Researcher: The target is the peptidoglycan binding-like domain-containing protein from Streptomyces sp. NTH33. Target sequence: MPADPDGPGTLREGGTGPDVAELQQRLLRVPDVYRDGSTGGHYDSTLKAAVARFQLWYGISGDETGVYGDDTRRALESRTTLDDG
Starting nanobody, numbered sequentially along the chain: QVQLQESGGGLVQAGGSLRLSCAASGIITSEDVVAWYRQTPGKQRERIAIIYLGGRTSYVDSVKGRFTISRDDAKNTMYLQMNSLIPEDTAVYYCNLIRITSTSLDDFWGRGTQVTVSS

Computed backbone of the complex, before any changes:
């Protein structure tokens, strides 16, 4: 059987789970990309728009617009490291 | 709905210049992202120039230094200045506008304009 065409760790509209919730929590820390957004772990159209806004503000071009792939994850994680724990 | 209309394409000799225009049917704001794409038969459509949020531009290597993307929000129009054209630039050119709201991501495309570079 062919392998899943999505790479491991890619998140997109329709996805759910704790990795989506982590994405949401990180986006809330970035100014003006995910205002009043949910952290319920559901990749809805609001989250898709927030991911796109992050990508287009910071010039991230390696992933599909609105899709949380490797380039977007790397950029977001570098800007939102946990340091107040 | 935003409708986009390209103009300025056509036939041009190698070494020549063209300026493509893309008029939008509504108000464009600084929160809209504009880009130009091109496509040759049998190949995937390629983004060649973009103005990101905040105004920074980016180009693919094959056009860097020769093409310039710009926008005139007072006229709701985007441009692609193409200089030093070569036959490999022959393609259909599409303008693209991305509109992002708090709850949606919308893509708008023009119908495309043919650019043919002859030698």
Structures and outcomes alike are computed by a prediction model, not measured, and real binding may differ. The first variant carries Leu53Val in CDR2 plus Ser104Glu in CDR3. How does it fare?

Modeller: It shows a large predicted loss, so the starting sequence remains the working design. There, the binder's Leu53 lies against the target's Leu56 and Trp57 and shares a backbone-to-backbone hydrogen bond with Leu56, while Ser104 only grazes the target's Ser45 and Ala49. The variant yields no reliable binding arrangement, so its contacts can't be compared. The negative charge of Glu104 beside small side chains may be part of the problem, but the two substitutions aren't separated.

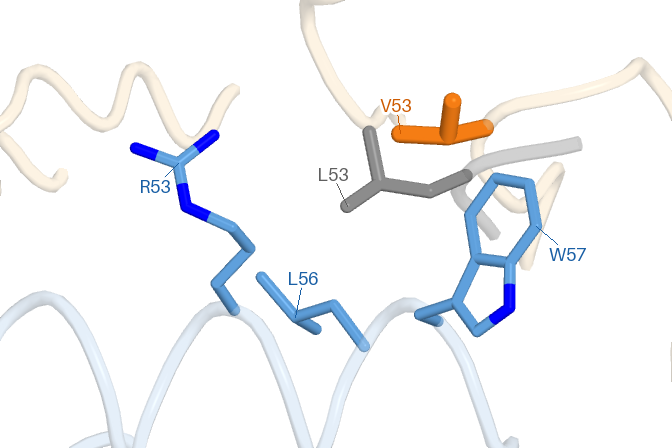
Leu53Val on the binder, with the old side chain in gray, the new one in orange and the target's Arg53, Leu56 and Trp57 in blue. Throughout, dashed lines are the polar contacts of just the one model drawn; some don't hold up in repeat predictions, and the text doesn't count them.

Researcher: Next, two CDR3 substitutions on that same working design: Ile100Ser + Thr103Phe. What is the outcome?

Modeller: The variant underperforms in silico by a wide margin and is set aside. In the working design, the binder's Ile100 nestles among the target's Ala49, Ala52, Arg53 and Leu56, and its backbone hydrogen-bonds to Arg53. The backbone of Thr103 does the same with the target's Ser45. With the variant, the model can't place the binder dependably. Small, polar serine is probably a poor replacement for isoleucine in this largely nonpolar spot, though Thr103Phe could also contribute.

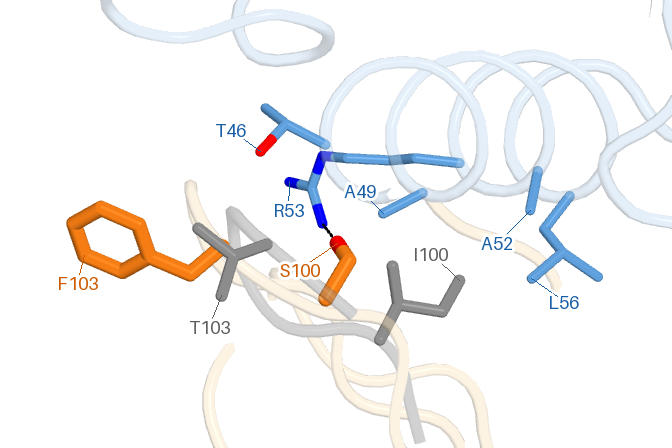
Ile100Ser and Thr103Phe on the binder, with the target's Thr46, Ala49, Ala52, Arg53 and Leu56.

Researcher: What about Tyr52Phe + Leu53Val in CDR2, together with Ile100Val in CDR3?

Modeller: A predicted loss, plain rather than large; the working design stays unchanged. The binder's Tyr52 touches the target's Leu56 and Gly59, and Phe52 extends that to Ile60 and Ser61. Val53 keeps Leu53's contacts and backbone bond. Val100, however, touches only Ala49 and Arg53, giving up Ala52, Leu56 and the backbone bond to Arg53, which the neighbouring Thr101 now makes instead. The shorter side chain at 100 may cost more than the CDR2 contacts return.

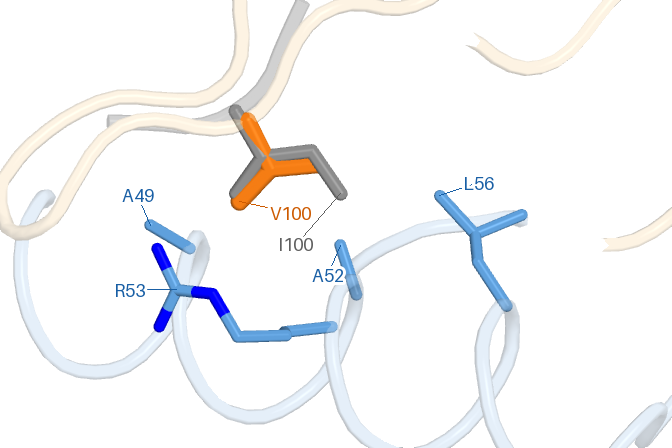
Ile100Val on the binder, with the target's Ala49, Ala52, Arg53 and Leu56.

Researcher: The next variant spans three regions: Val33Ala in CDR1, Leu53Val in CDR2 and Asp107Glu in CDR3. Does it help?

Modeller: No, the predicted loss is large, and none of the three is carried forward. In the working design, the binder's Val33 rests on the target's Leu56, Leu53 makes the contacts already described, and Asp107 has no lasting contact with the target. All three substitutions are conservative in chemistry, yet the model finds no trustworthy placement for the variant. The contacts don't explain why.

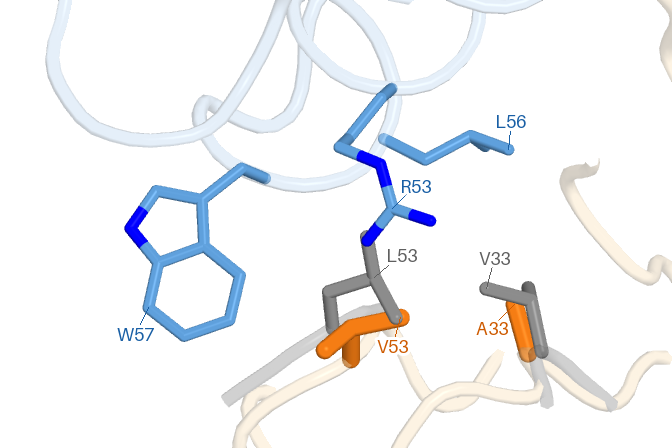
Leu53Val and Val33Ala on the binder, with the variant laid onto the earlier design's pose and the target's Arg53, Leu56 and Trp57 shown.

Researcher: Tyr52Phe + Ile100Val now, with Leu53 left alone. Where does that land?

Modeller: It underperforms in silico, again by a plain margin, and the working design stands. Phe52 touches the target's Leu56 and Gly59, just as Tyr52 does. Val100 keeps its backbone hydrogen bond to the target's Arg53 and its contact with Ala49, but no longer reaches Ala52 or Leu56. Valine's smaller size is a plausible reason, although the loss of tyrosine's hydroxyl isn't tested separately.

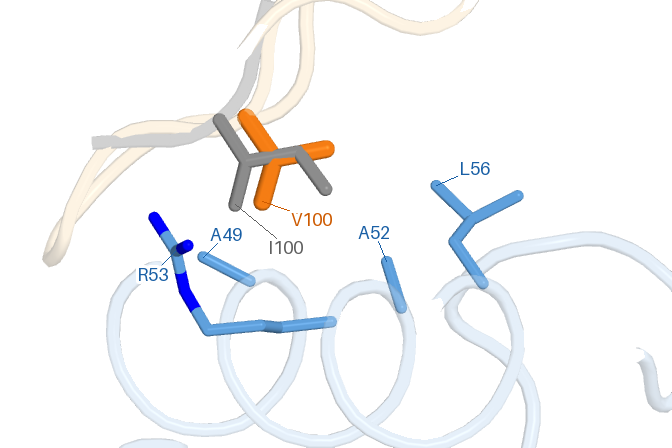
Ile100Val on the binder, with the target's Ala49, Ala52, Arg53 and Leu56.

Researcher: Consider three CDR3 substitutions: Ile100Val + Ser102Trp + Asp107Glu. How does this variant compare?

Modeller: It outperforms the working design in silico and replaces it, so all three substitutions are carried forward. The binder's Ser102 had only brushed the target's Thr46 and Ala49; Trp102 lies against Asp32, Val33, Arg35 and Arg53. Val100 again loses Ala52 and Leu56 but keeps its backbone bond to Arg53, and position 107 still has no lasting contact. Ile98 loses its contact with Leu56, while Leu53 gains one with Arg53. The large aromatic surface of Trp102 likely accounts for much of the predicted gain, though no variant isolates it.

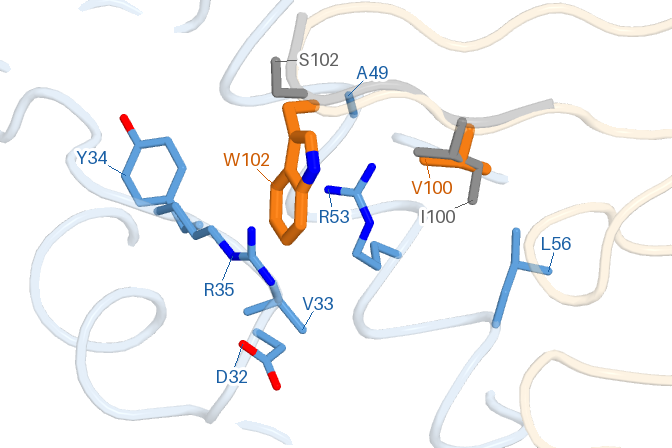
Ile100Val and Ser102Trp on the binder, with the target's Asp32, Val33, Tyr34, Arg35, Ala49, Arg53 and Leu56.

Researcher: On this new working design, Val33Leu in CDR1 joins Arg56His in CDR2. What do the predictions say?

Modeller: They give a large loss, and both substitutions are dropped. The binder's Val33 sits against the target's Leu56, whereas Arg56 is only lightly in touch with Tyr58 and Gly59 at this stage. The variant has no dependable pose to inspect. Leucine is as nonpolar as valine but larger, so crowding at 33 is possible; the contacts can't confirm it or rule out Arg56His.

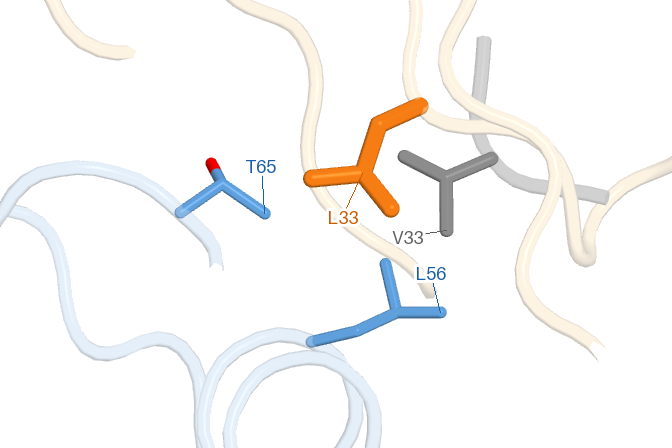
Val33Leu on the binder, with the target's Leu56 and Thr65.

Researcher: Leu53Met in CDR2 is combined with Ser104Met and Leu105Glu in CDR3. Gain or loss?

Modeller: A large predicted loss, leaving the working design as it was. The binder's Leu53 contacts the target's Arg53, Leu56 and Trp57, Ser104 lies at the margin near Ser45 and Ala49, and Leu105 rests on Ala52 and Thr65. No clear arrangement emerges for the variant. Replacing nonpolar Leu105 with a charged glutamate is a likely weakness, but the methionines may matter too.

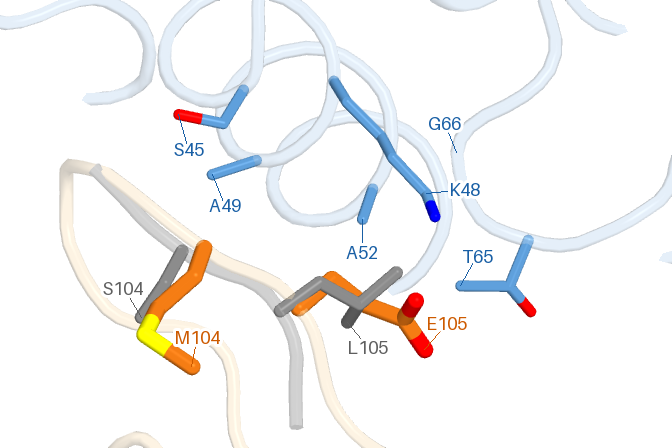
Leu105Glu and Ser104Met on the binder, with the target's Ser45, Lys48, Ala49, Ala52, Thr65 and Gly66.

Researcher: Two larger aromatics in CDR3 this time: Ile98Phe + Leu105Trp. Do they improve on the working design?

Modeller: The variant falls far short in silico and isn't adopted, even though several contacts grow. Phe98 meets the target's Leu56 and Thr65, Trp105 spreads across Lys48, Ala49, Ala52, Thr65 and Gly66, and the binder's Glu31 forms a salt bridge with Arg53. In exchange, Val100 loses Ala49, and the backbone hydrogen bonds from Thr101 to Arg53 and from Thr103 to Ser45 disappear. Perhaps the added bulk shifts the loop; which aromatic is responsible stays open.

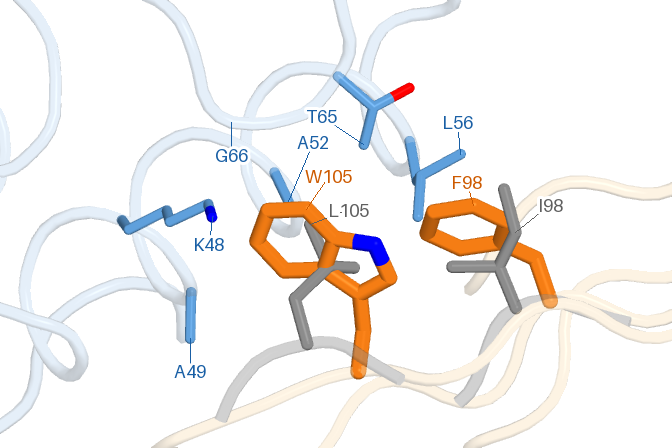
Leu105Trp and Ile98Phe on the binder, with the target's Lys48, Ala49, Ala52, Leu56, Thr65 and Gly66.

Researcher: Tyr52Phe + Leu53Val returns, now alongside Val100, Trp102 and Glu107. Does the new setting matter?

Modeller: Apparently so: this is a predicted gain, and the pair enters the working design. Phe52 contacts the target's Leu56, Gly59, Ile60 and Ser61. Val53 keeps the backbone bond to Leu56 and the contacts with Leu56 and Trp57, releasing Arg53. Around them, the binder's Glu31 now touches Trp57, Arg47's side chain hydrogen-bonds to the backbone of Ser61, and Ile98 regains Leu56. The same pair sat in a losing variant with Val100 but without Trp102 and Glu107, so its value seems to depend on its surroundings.

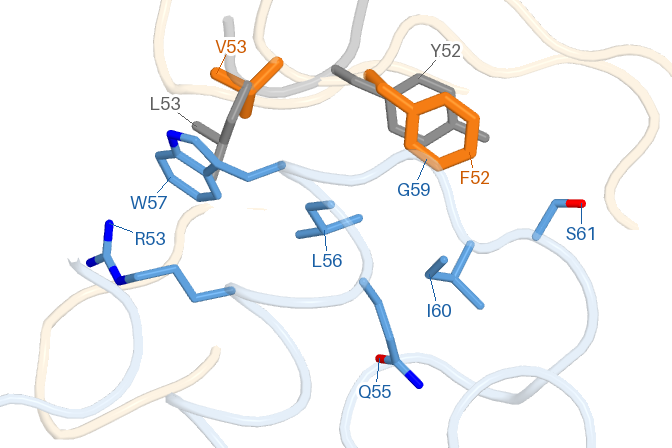
Tyr52Phe and Leu53Val on the binder, with the target's Arg53, Gln55, Leu56, Trp57, Gly59, Ile60 and Ser61.

Researcher: Three neighbours in CDR3 change together: Thr103Ala + Ser104Gly + Leu105Asp. What follows?

Modeller: A large loss is predicted, and the working design is retained. Before the change, the backbone of the binder's Thr103 bonds to the target's Ser45, Ser104 has slight contact with Ser45 and Ala49, and Leu105 covers Ala52 and Thr65. Afterwards, no pose is reliable enough to read. Aspartate brings charge where leucine offered a nonpolar surface, a probable but unisolated cause.

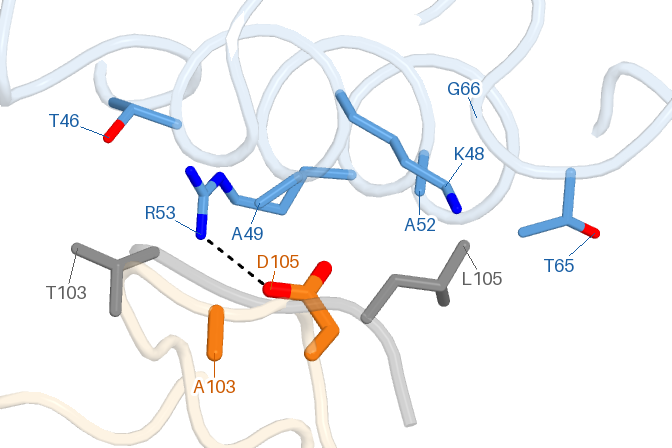
Leu105Asp and Thr103Ala on the binder, with the target's Thr46, Lys48, Ala49, Ala52, Arg53, Thr65 and Gly66.

Researcher: Back in CDR2, Phe52Ile + Val53Leu puts the original leucine back at 53 and a branched aliphatic at 52. How does it do?

Modeller: It underperforms heavily in silico, so Phe52 and Val53 stay. Ile52 has only marginal contact with the target's Leu56 and Gly59 and none with Ile60 or Ser61. Leu53 still touches Leu56 and Trp57 but lacks the backbone hydrogen bond. Glu31's contact with Trp57 and Arg47's bond to Ser61 also vanish. Isoleucine lacks the broad aromatic ring that phenylalanine offers, which may explain part of the loss.

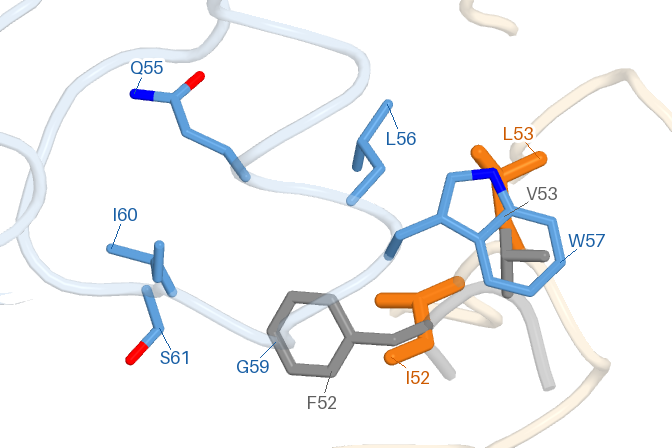
Phe52Ile and Val53Leu on the binder, with the target's Gln55, Leu56, Trp57, Gly59, Ile60 and Ser61.

Researcher: Suppose histidine goes in at two places, Glu31His in CDR1 and Phe52His in CDR2. What happens?

Modeller: The predicted loss is large, and neither histidine is kept. In the working design, the binder's Glu31 lies by the target's Trp57, and Phe52 covers Leu56, Gly59, Ile60 and Ser61. The variant's placement is too uncertain to compare. Histidine is aromatic but more polar than phenylalanine, so it may suit Leu56 and Ile60 less well; the effect of Glu31His remains unknown.

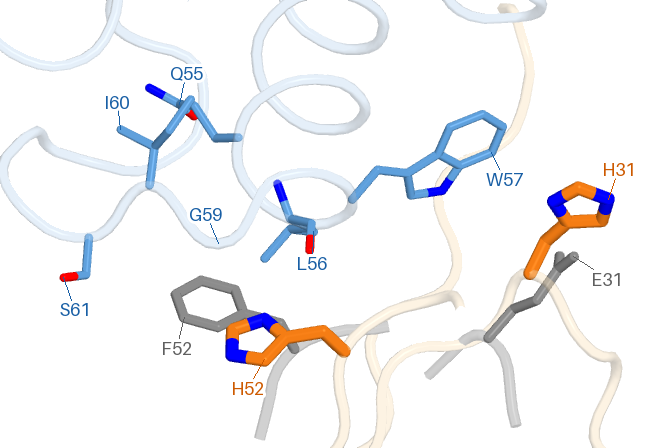
Phe52His and Glu31His on the binder, with the target's Gln55, Leu56, Trp57, Gly59, Ile60 and Ser61.

Researcher: In CDR3, Val100Thr is paired with Leu105Gly. Which way does this variant go?

Modeller: Sharply down in the predictions, so the working design is unchanged. The binder's Val100 touches the target's Ala49, and Leu105 touches Ala52 and Thr65. The model offers no firm arrangement once both are replaced. Threonine adds polarity and glycine removes the side chain altogether, so a loss of nonpolar contact is a reasonable inference, without saying which position matters more.

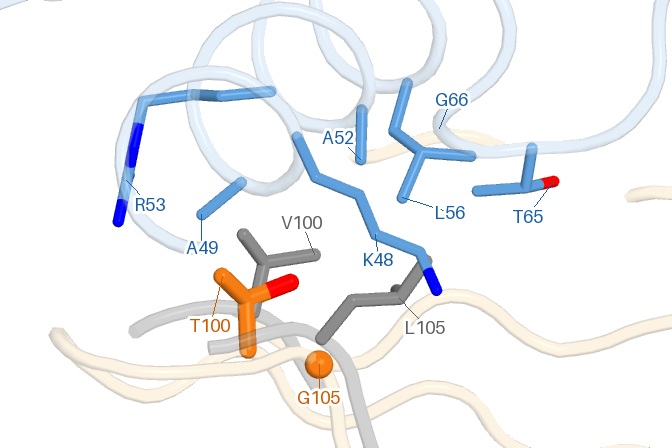
Val100Thr and Leu105Gly on the binder, with the variant laid onto the earlier design's pose and the target's Lys48, Ala49, Ala52, Arg53, Leu56, Thr65 and Gly66 shown.

Researcher: Now one residue shrinks and another grows: Val33Ala in CDR1 + Ile98Phe in CDR3. What is the result?

Modeller: The variant outperforms in silico and becomes the working design, with both substitutions carried forward. Ala33 still touches the target's Leu56 despite its smaller side chain. Phe98 keeps Ile98's contact with Leu56 and adds Thr65. The larger aromatic side chain may provide the benefit, but the pair is tested only together here.

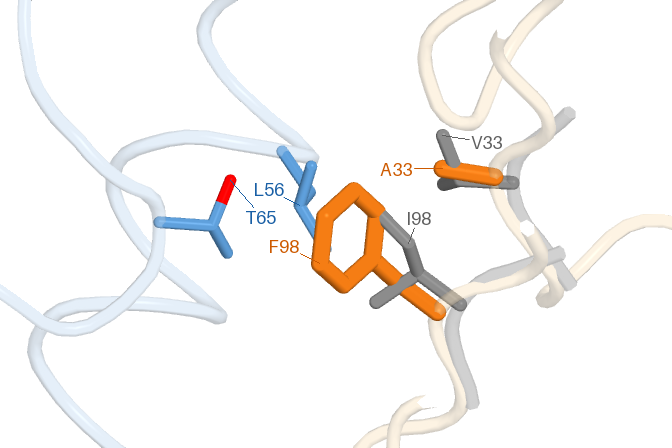
Ile98Phe and Val33Ala on the binder, with the target's Leu56 and Thr65.

Researcher: Take that design and add Ser58Thr in CDR2 plus Phe98Trp and Leu105Asp in CDR3. Is there a further gain?

Modeller: No, a large loss is predicted, and all three are rejected. The binder's Ser58 is at the fringe near the target's Ser61, Phe98 contacts Leu56 and Thr65, and Leu105 contacts Ala52 and Thr65. No credible pose emerges for the variant. The charge of Asp105 in place of a nonpolar side chain is a likely contributor, while the shares of Trp98 and Thr58 can't be told apart.

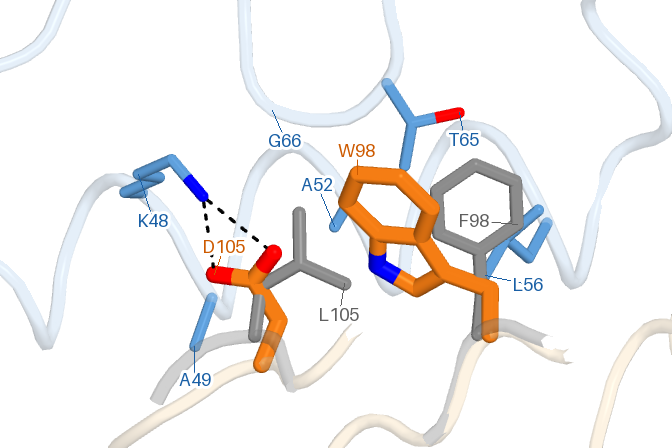
Leu105Asp and Phe98Trp on the binder, with the target's Lys48, Ala49, Ala52, Leu56, Thr65 and Gly66.

Researcher: Which design is best overall, then?

Modeller: The one carrying Val33Ala, Tyr52Phe, Leu53Val, Ile98Phe, Ile100Val, Ser102Trp and Asp107Glu, with a large predicted gain over the start. Final sequence: QVQLQESGGGLVQAGGSLRLSCAASGIITSEDAVAWYRQTPGKQRERIAIIFVGGRTSYVDSVKGRFTISRDDAKNTMYLQMNSLIPEDTAVYYCNLFRVTWTSLDEFWGRGTQVTVSS

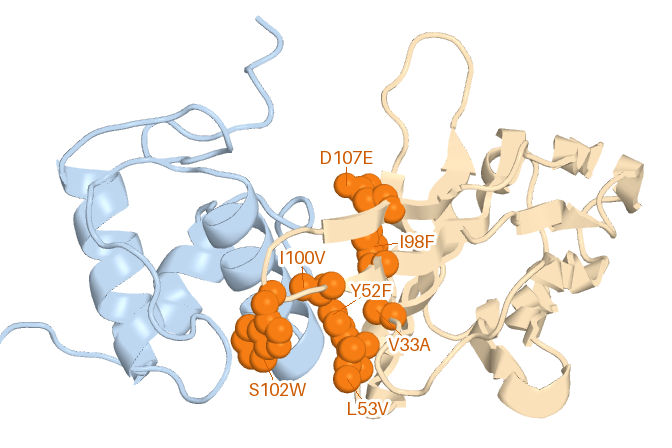
The whole final complex, with the target in pale blue, the binder in pale orange and the side chains that differ from the start as orange spheres.

Researcher: What does this target want from a binder?

Modeller: The predictions favor a mostly nonpolar surface centred on the target's Leu56. Binder position 52 does best with phenylalanine, which reaches Leu56, Gly59, Ile60 and Ser61; isoleucine and histidine both appear in heavily losing variants. At 53, valine works alongside Phe52 and keeps the backbone bond to Leu56. At 33, a small alanine suffices beside Phe98, and leucine is a doubtful choice.

In CDR3, position 98 favors phenylalanine against Leu56 and Thr65, but only in the right company, since it also appears in a losing variant with Trp105. Position 100 calls for a nonpolar side chain near Ala49 and Arg53: isoleucine and valine both serve, while serine and threonine occur only in large losses. Trp102 is the most distinctive addition, covering Asp32, Val33, Arg35 and Arg53. Leu105 is best left alone, because glutamate, aspartate, glycine and tryptophan all accompany large losses, though never as single changes.

Polar contacts help frame the site: Arg47 with Ser61 and Thr65, Arg56 with the backbone of Tyr58, and the backbones of Val100 and Thr103 with Arg53 and Ser45. The predictions favor preserving these, avoiding charge at 105, and judging each substitution in its setting, since Tyr52Phe + Leu53Val fares differently once its surroundings change.